Designing a minibinder against a HicB-like antitoxin

How do you grip a surface where glycine-rich strands offer little but backbone, while acidic and greasy side chains stand close by? That is the problem posed by our target, a HicB-like antitoxin domain-containing protein from Hyphomicrobiaceae.

Here is the target: MGTMKYVGLLDGSGDVWGVMIPDAPGVHGGGATPEEAIADATSALSEVAAMMAAEGSPIANPRPLPIVLADQSVIDHVAFCGATTVMIPLLSDA

And here is our starting binder, 64 residues in four helices: MPSFFRFRKLLGITDEEFERLMKLWEELGKEDEEARKMYEWALKHPEDIYYALHTFINYLERQQ

Here is the predicted structure of the unmutated complex.
Amino acid sequence: MGTMKYVGLLDGSGDVWGVMIPDAPGVHGGGATPEEAIADATSALSEVAAMMAAEGSPIANPRPLPIVLADQSVIDHVAFCGATTVMIPLLSDA
Amino acid sequence: MPSFFRFRKLLGITDEEFERLMKLWEELGKEDEEARKMYEWALKHPEDIYYALHTFINYLERQQ
Repeated sequence: MGTMKYVGLLDGSGDVWGVMIPDAPGVHGGGATPEEAIADATSALSEVAAMMAAEGSPIANPRPLPIVLADQSVIDHVAFCGATTVMIPLLSDA
Repeated sequence: MPSFFRFRKLLGITDEEFERLMKLWEELGKEDEEARKMYEWALKHPEDIYYALHTFINYLERQQ
């Protein structure tokens, strides 16, 4: 009923911030603030999801937060750059 | 790809600076397991390479 939400990993400092989405490989966002990076990642996710659907291969559903955080590559990512967790909605208004 | 181009521009580095940072990352990874793991991740995800470099720069800043 509600919008699907993907785990995002936010890292950065000063005026360079990034978000990557473990369950959407290749989707990431960036910005001069955390808020811009989140918005950019949200837009990128929507674009990629629409592209995948048009190709007949809809984007996979997001995993629950506890499952994503237990993934070793996510653990390594958080340890490396000090990433924090954000939730990125999949917006389908395309 | 909008996010790929935005991250390259956001970093504001030249091609020469990019190559130098990637070389530094490779060399650091010979002695630093965390840096090595993430360097190897970056090589497997070339479409995310500028984002990956961002995480390395953040890592270097956190070492200070």

Every structure here is computed, and every effect comes from comparing modelled interfaces rather than from measurement. Changes are always in the binder, and each design is built on the reference, the best so far, initially the starting sequence.

We begin in helix 4, with His54 to Gly and Thr55 to Leu. Relative to the reference, the predicted interaction is much weaker. His54 hydrogen-bonds to the target's Asp11 and lies against Val16 and Trp17, while Thr55 meets its Phe80 and Cys81. Glycine removes a side chain and tends to loosen helices, and leucine adds bulk, so either could be responsible.

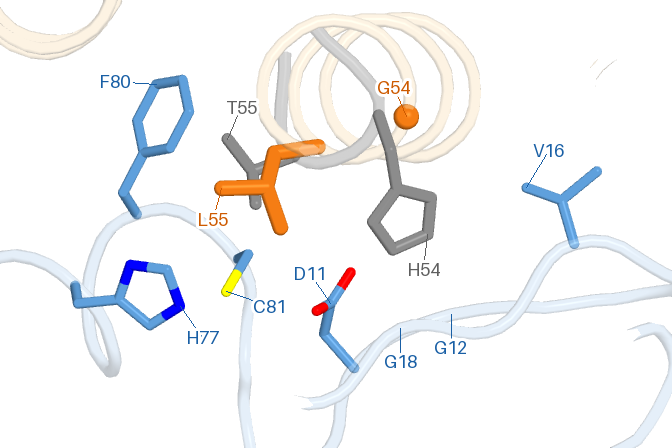
His54 to Gly and Thr55 to Leu near target Asp11 and Phe80, with old side chains gray, new ones orange and target residues blue. Dashes in these pictures mark polar contacts in a single prediction; the text follows the consensus of the predictions, so the two can differ.

Now take Phe7 to Ala, in helix 1. This variant's modelled grip is far looser. The phenylalanine ring covers the target's Gly18, Gly29 and Gly30, where the lack of side chains lets it approach the backbone. A methyl group presumably leaves that patch uncovered.

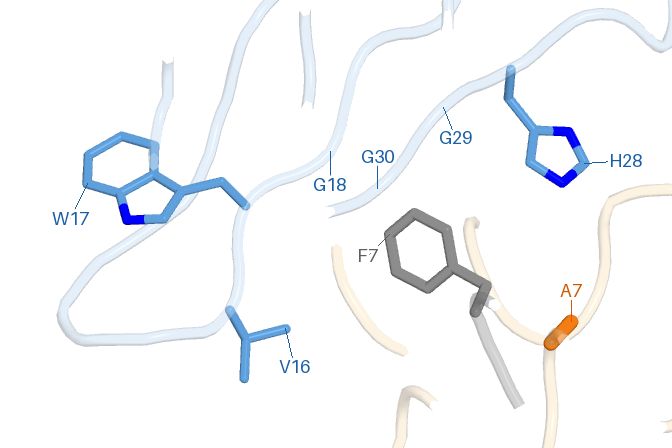
Phe7 to Ala, laid onto the reference pose, by target Gly18, Gly29 and Gly30.

After Phe7 to Tyr, Ala35 to Leu, Glu47 to Trp and His54 to Asn, the binder is predicted to hold on much more loosely. Ala35 and Glu47 only graze the target, so suspicion falls on the glycine cover and the bond to target Asp11, though we cannot separate the changes.

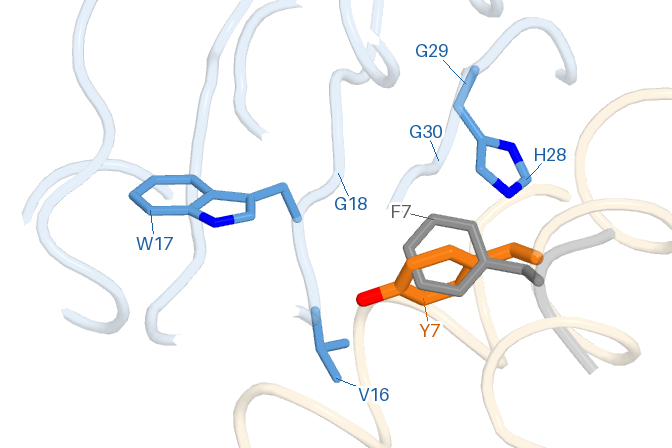
Phe7 to Tyr by target Gly18, Gly29 and Gly30.

Combining Phe7 to Tyr with Thr55 to Ser and Tyr59 to Ser makes the computed interaction much weaker. Both serines take away carbon that rests on the target's Phe80. Tyrosine's hydroxyl may also sit poorly over the glycines, but it is never tested alone.

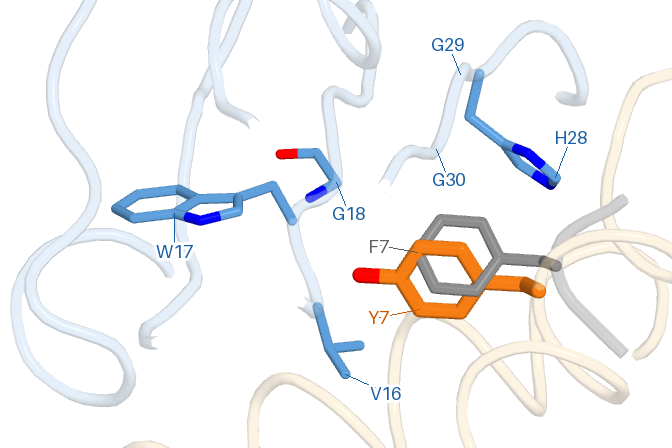
Phe7 to Tyr by target His28, Gly29 and Gly30.

With Phe56 to Leu, Asn58 to Lys and Arg62 to Lys, the expected grip is looser. Phe56 leans on the target's Phe80, Asn58 bonds to its Asp11 and Cys81, and Arg62 bonds to the backbone of its Ala79 and Phe80. Lysine keeps arginine's charge but lacks the broad guanidinium group, which may matter here.

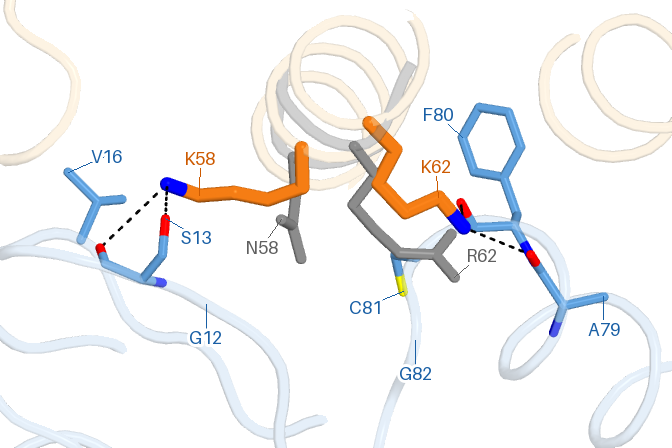
Asn58 to Lys and Arg62 to Lys near target Ser13, Phe80 and Cys81.

After Glu34 to Lys and Met38 to Tyr, in helix 3, the modelled binder holds on more loosely. Glu34 is peripheral, whereas Met38 nestles against the target's His77 and Phe80. Burying a hydroxyl there could be costly, though the charge reversal may contribute.

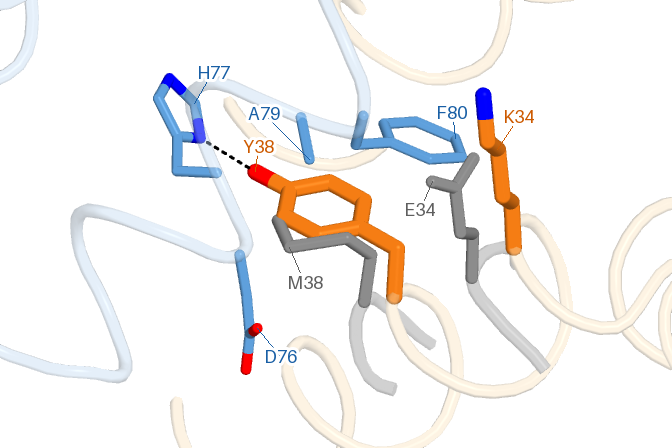
Glu34 to Lys and Met38 to Tyr by target Asp76, His77 and Phe80.

Met38 to Leu, alone, makes the predicted interaction much weaker. Both side chains are hydrophobic, so I infer that shape matters: shorter, branched leucine may not reach across the target's His77 and Phe80.

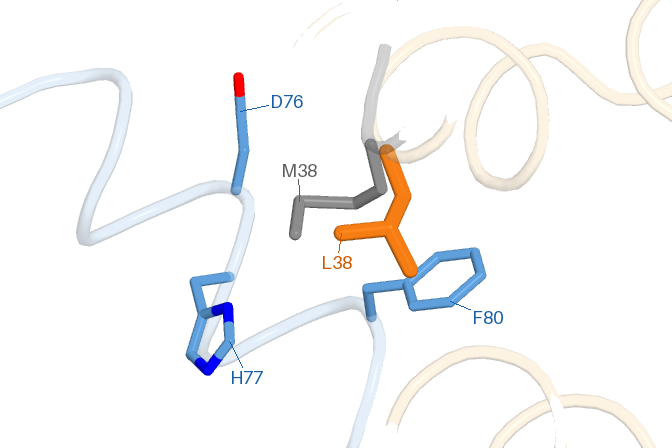
Met38 to Leu by target His77 and Phe80.

The design with Phe4 to Val and His54 to Asn has a looser computed grip. Phe4 only brushes the target's His28. Asparagine can form hydrogen bonds, but may not reproduce the histidine ring's fit against target Asp11 and Val16.

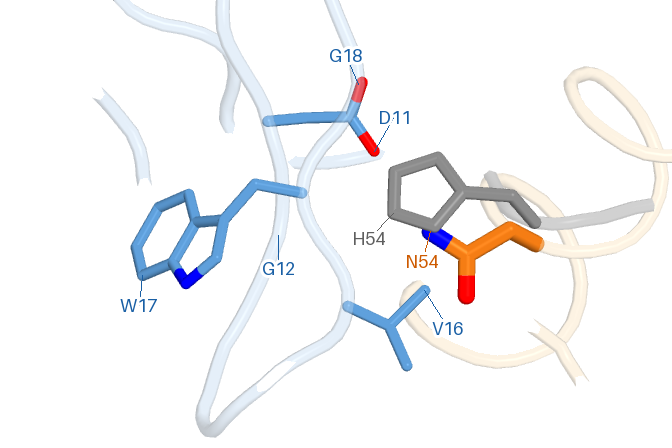
His54 to Asn by target Asp11, Val16 and Trp17.

After Arg6 to Trp, the binder is expected to hold on more loosely. Arg6 makes a salt bridge with the target's Asp40, and losing that charge pairing to a bulky, neutral ring is the likely cost.

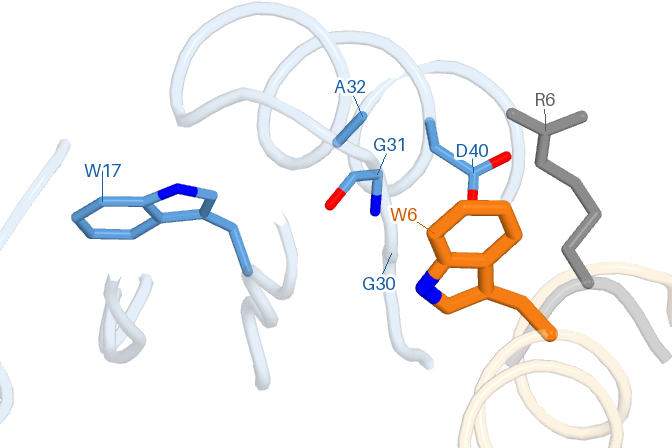
Arg6 to Trp near target Asp40.

Glu47 to Lys with Tyr59 to Pro makes the modelled interaction much weaker. Glu47 hardly meets the target, but proline removes a ring from the target's Phe80 and probably distorts helix 4. Like all the variants so far, this one cannot be placed reliably on the target, so our explanations rest on the reference's contacts.

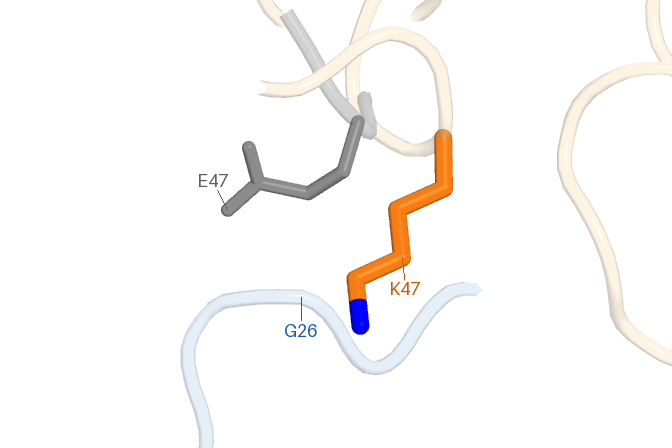
Glu47 to Lys near target Gly26.

With Thr14 to Ser, Ala35 to Val and Asn58 to Arg, the predicted grip is tighter. Position 14 has no lasting contact, and position 35 still only skims target Phe80. Arg58 gives up asparagine's hydrogen bonds, but lies along the target's Gly12 and Cys81 and bonds to Ser13, while the binder's His54 loses its bond to the Asp11 backbone. Arginine's reach is a plausible, unisolated explanation. This becomes the reference.

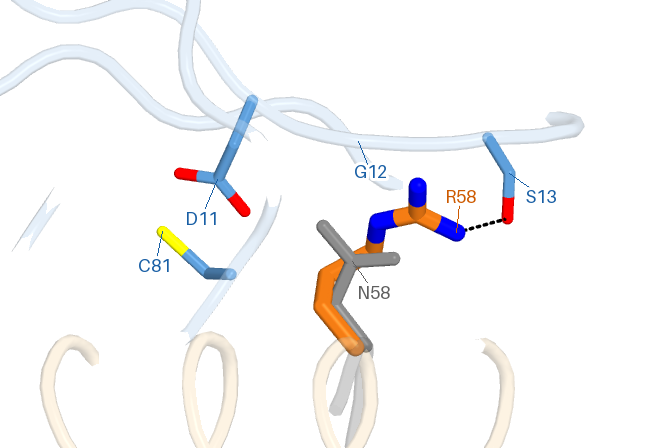
Asn58 to Arg by target Gly12, Ser13 and Cys81.

After Pro2 to Ser, Ser3 to Gln, Tyr51 to Pro and Phe56 to His, the binder is predicted to hold on far more loosely, with no dependable pose. Tyr51 touches the target's Gly18, Met20 and His28 and bonds to His77. Proline would erase that and strain the helix, while histidine brings polarity to target Phe80. We keep the reference.

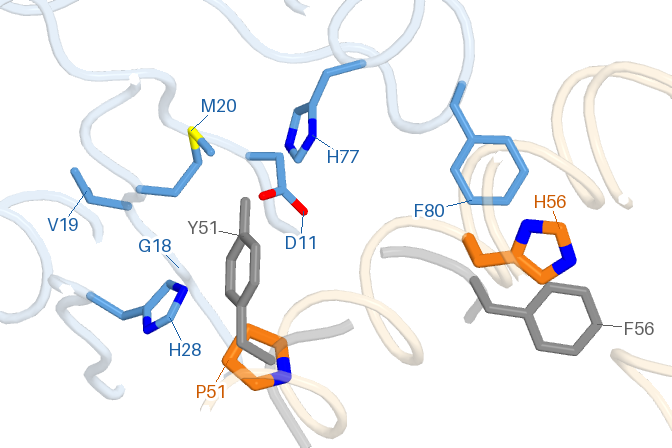
Tyr51 to Pro and Phe56 to His, laid onto the reference pose, near target His28, His77 and Phe80.

Phe7 to Trp with Met38 to Phe makes the computed interaction stronger. Trp7 still covers the glycines, extends to the target's Val16 and Trp17, and hydrogen-bonds to His28. Phe38 spans target Asp76, His77 and Phe80, where methionine in the reference touches only Phe80. The binder's Tyr51 loses target Gly18 and His77, but the broader rings apparently compensate. We carry both forward without knowing their separate shares.

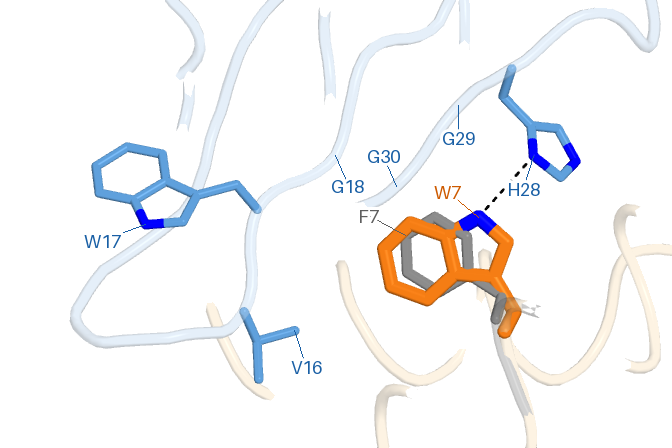
Phe7 to Trp by target Val16, Gly18, His28 and Gly30.

The Trp41 to Asn variant's modelled grip is tighter. Although Trp41 touches target His77 in the starting design, it has no steady contact in the reference, and neither does asparagine. Elsewhere, Trp7 loses touch with target Trp17, and Lys37 packs less against target Asp76. The contacts do not explain this gain, but Asn41 joins the reference.

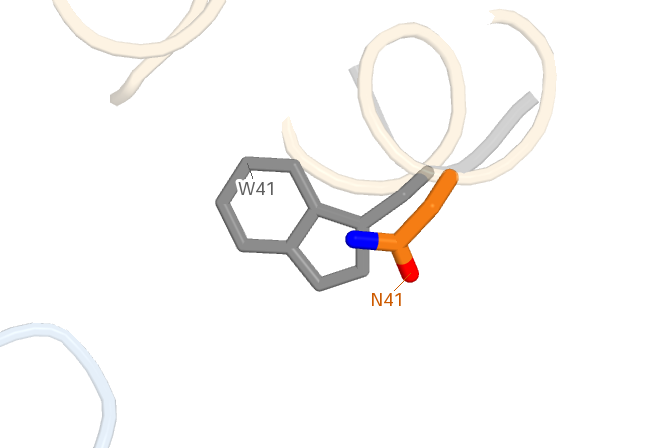
Trp41 to Asn, with no target residue close enough to draw.

After Ser3 to Ala, Asp32 to Asn, Glu34 to Leu and Glu47 to Arg, the binder is expected to hold on more tightly. Leu34 settles against the target's Asp76, Ala79 and Phe80, and the binder's Val35 and Phe56 also close on Phe80. That seems to outweigh Ser3's lost bond to target His28 and some lost packing by Arg6 and Tyr51. Positions 32 and 47 make no steady contact, though shedding negative charge may suit this acidic target. All four changes stay.

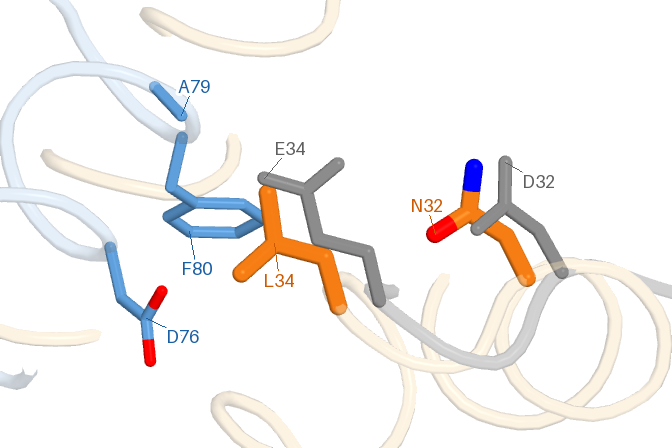
Glu34 to Leu and Asp32 to Asn, with target Asp76, Ala79 and Phe80.

Phe38 to Val, Arg58 to Tyr and Arg62 to Tyr together make the predicted interaction much weaker, and the placement uncertain. Valine probably cannot span the target's Asp76, His77 and Phe80. The tyrosines replace flexible arginines beside target Cys81, including the one that bonds to the helix's backbone.

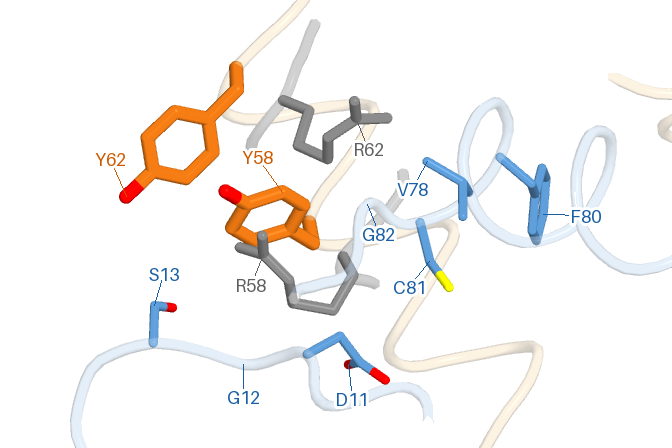
Arg58 to Tyr and Arg62 to Tyr, laid onto the reference pose, near target Gly12, Phe80 and Cys81.

So the best design is the reference that gained Leu34, confidently modelled and predicted to bind far better than the start: MPAFFRWRKLLGISDEEFERLMKLWEELGKENELVRKFYENALKHPRDIYYALHTFIRYLERQQ

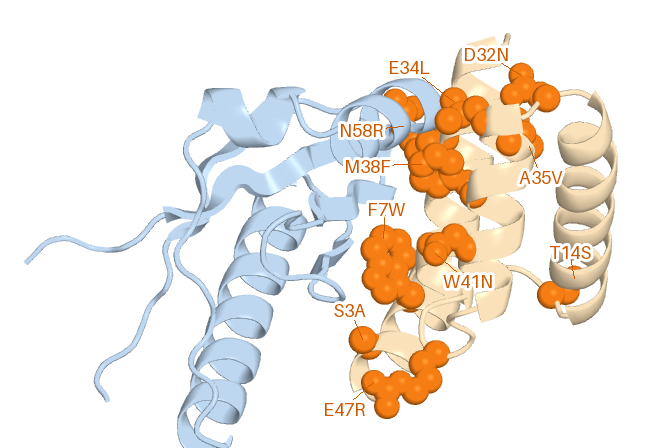
The final complex, target pale blue and binder pale orange, with side chains that differ from the start as orange spheres.

What does this target want? The predictions favor a broad aromatic ring at binder position 7 over the target's glycines, with Leu10 alongside. They favor surrounding target Phe80 with the binder's Trp25, Leu34, Val35, Phe38, Thr55, Phe56 and Tyr59. Around these patches, they favor keeping the polar pairs: binder Arg6 with target Asp40, Lys37 with Asp76, Asp48 with His28, His54 with Asp11, Glu61 with Ser13, and Arg62 with the backbone of Ala79 and Phe80. Arginine suits binder position 58, and asparagine is preferred to tryptophan at 41.

The clearest things to avoid, because each is tested alone, are alanine at 7, leucine at 38 and tryptophan at 6. The predictions also discourage tyrosine at 7, replacing His54, and proline or glycine in helix 4, although that evidence comes only from combined changes.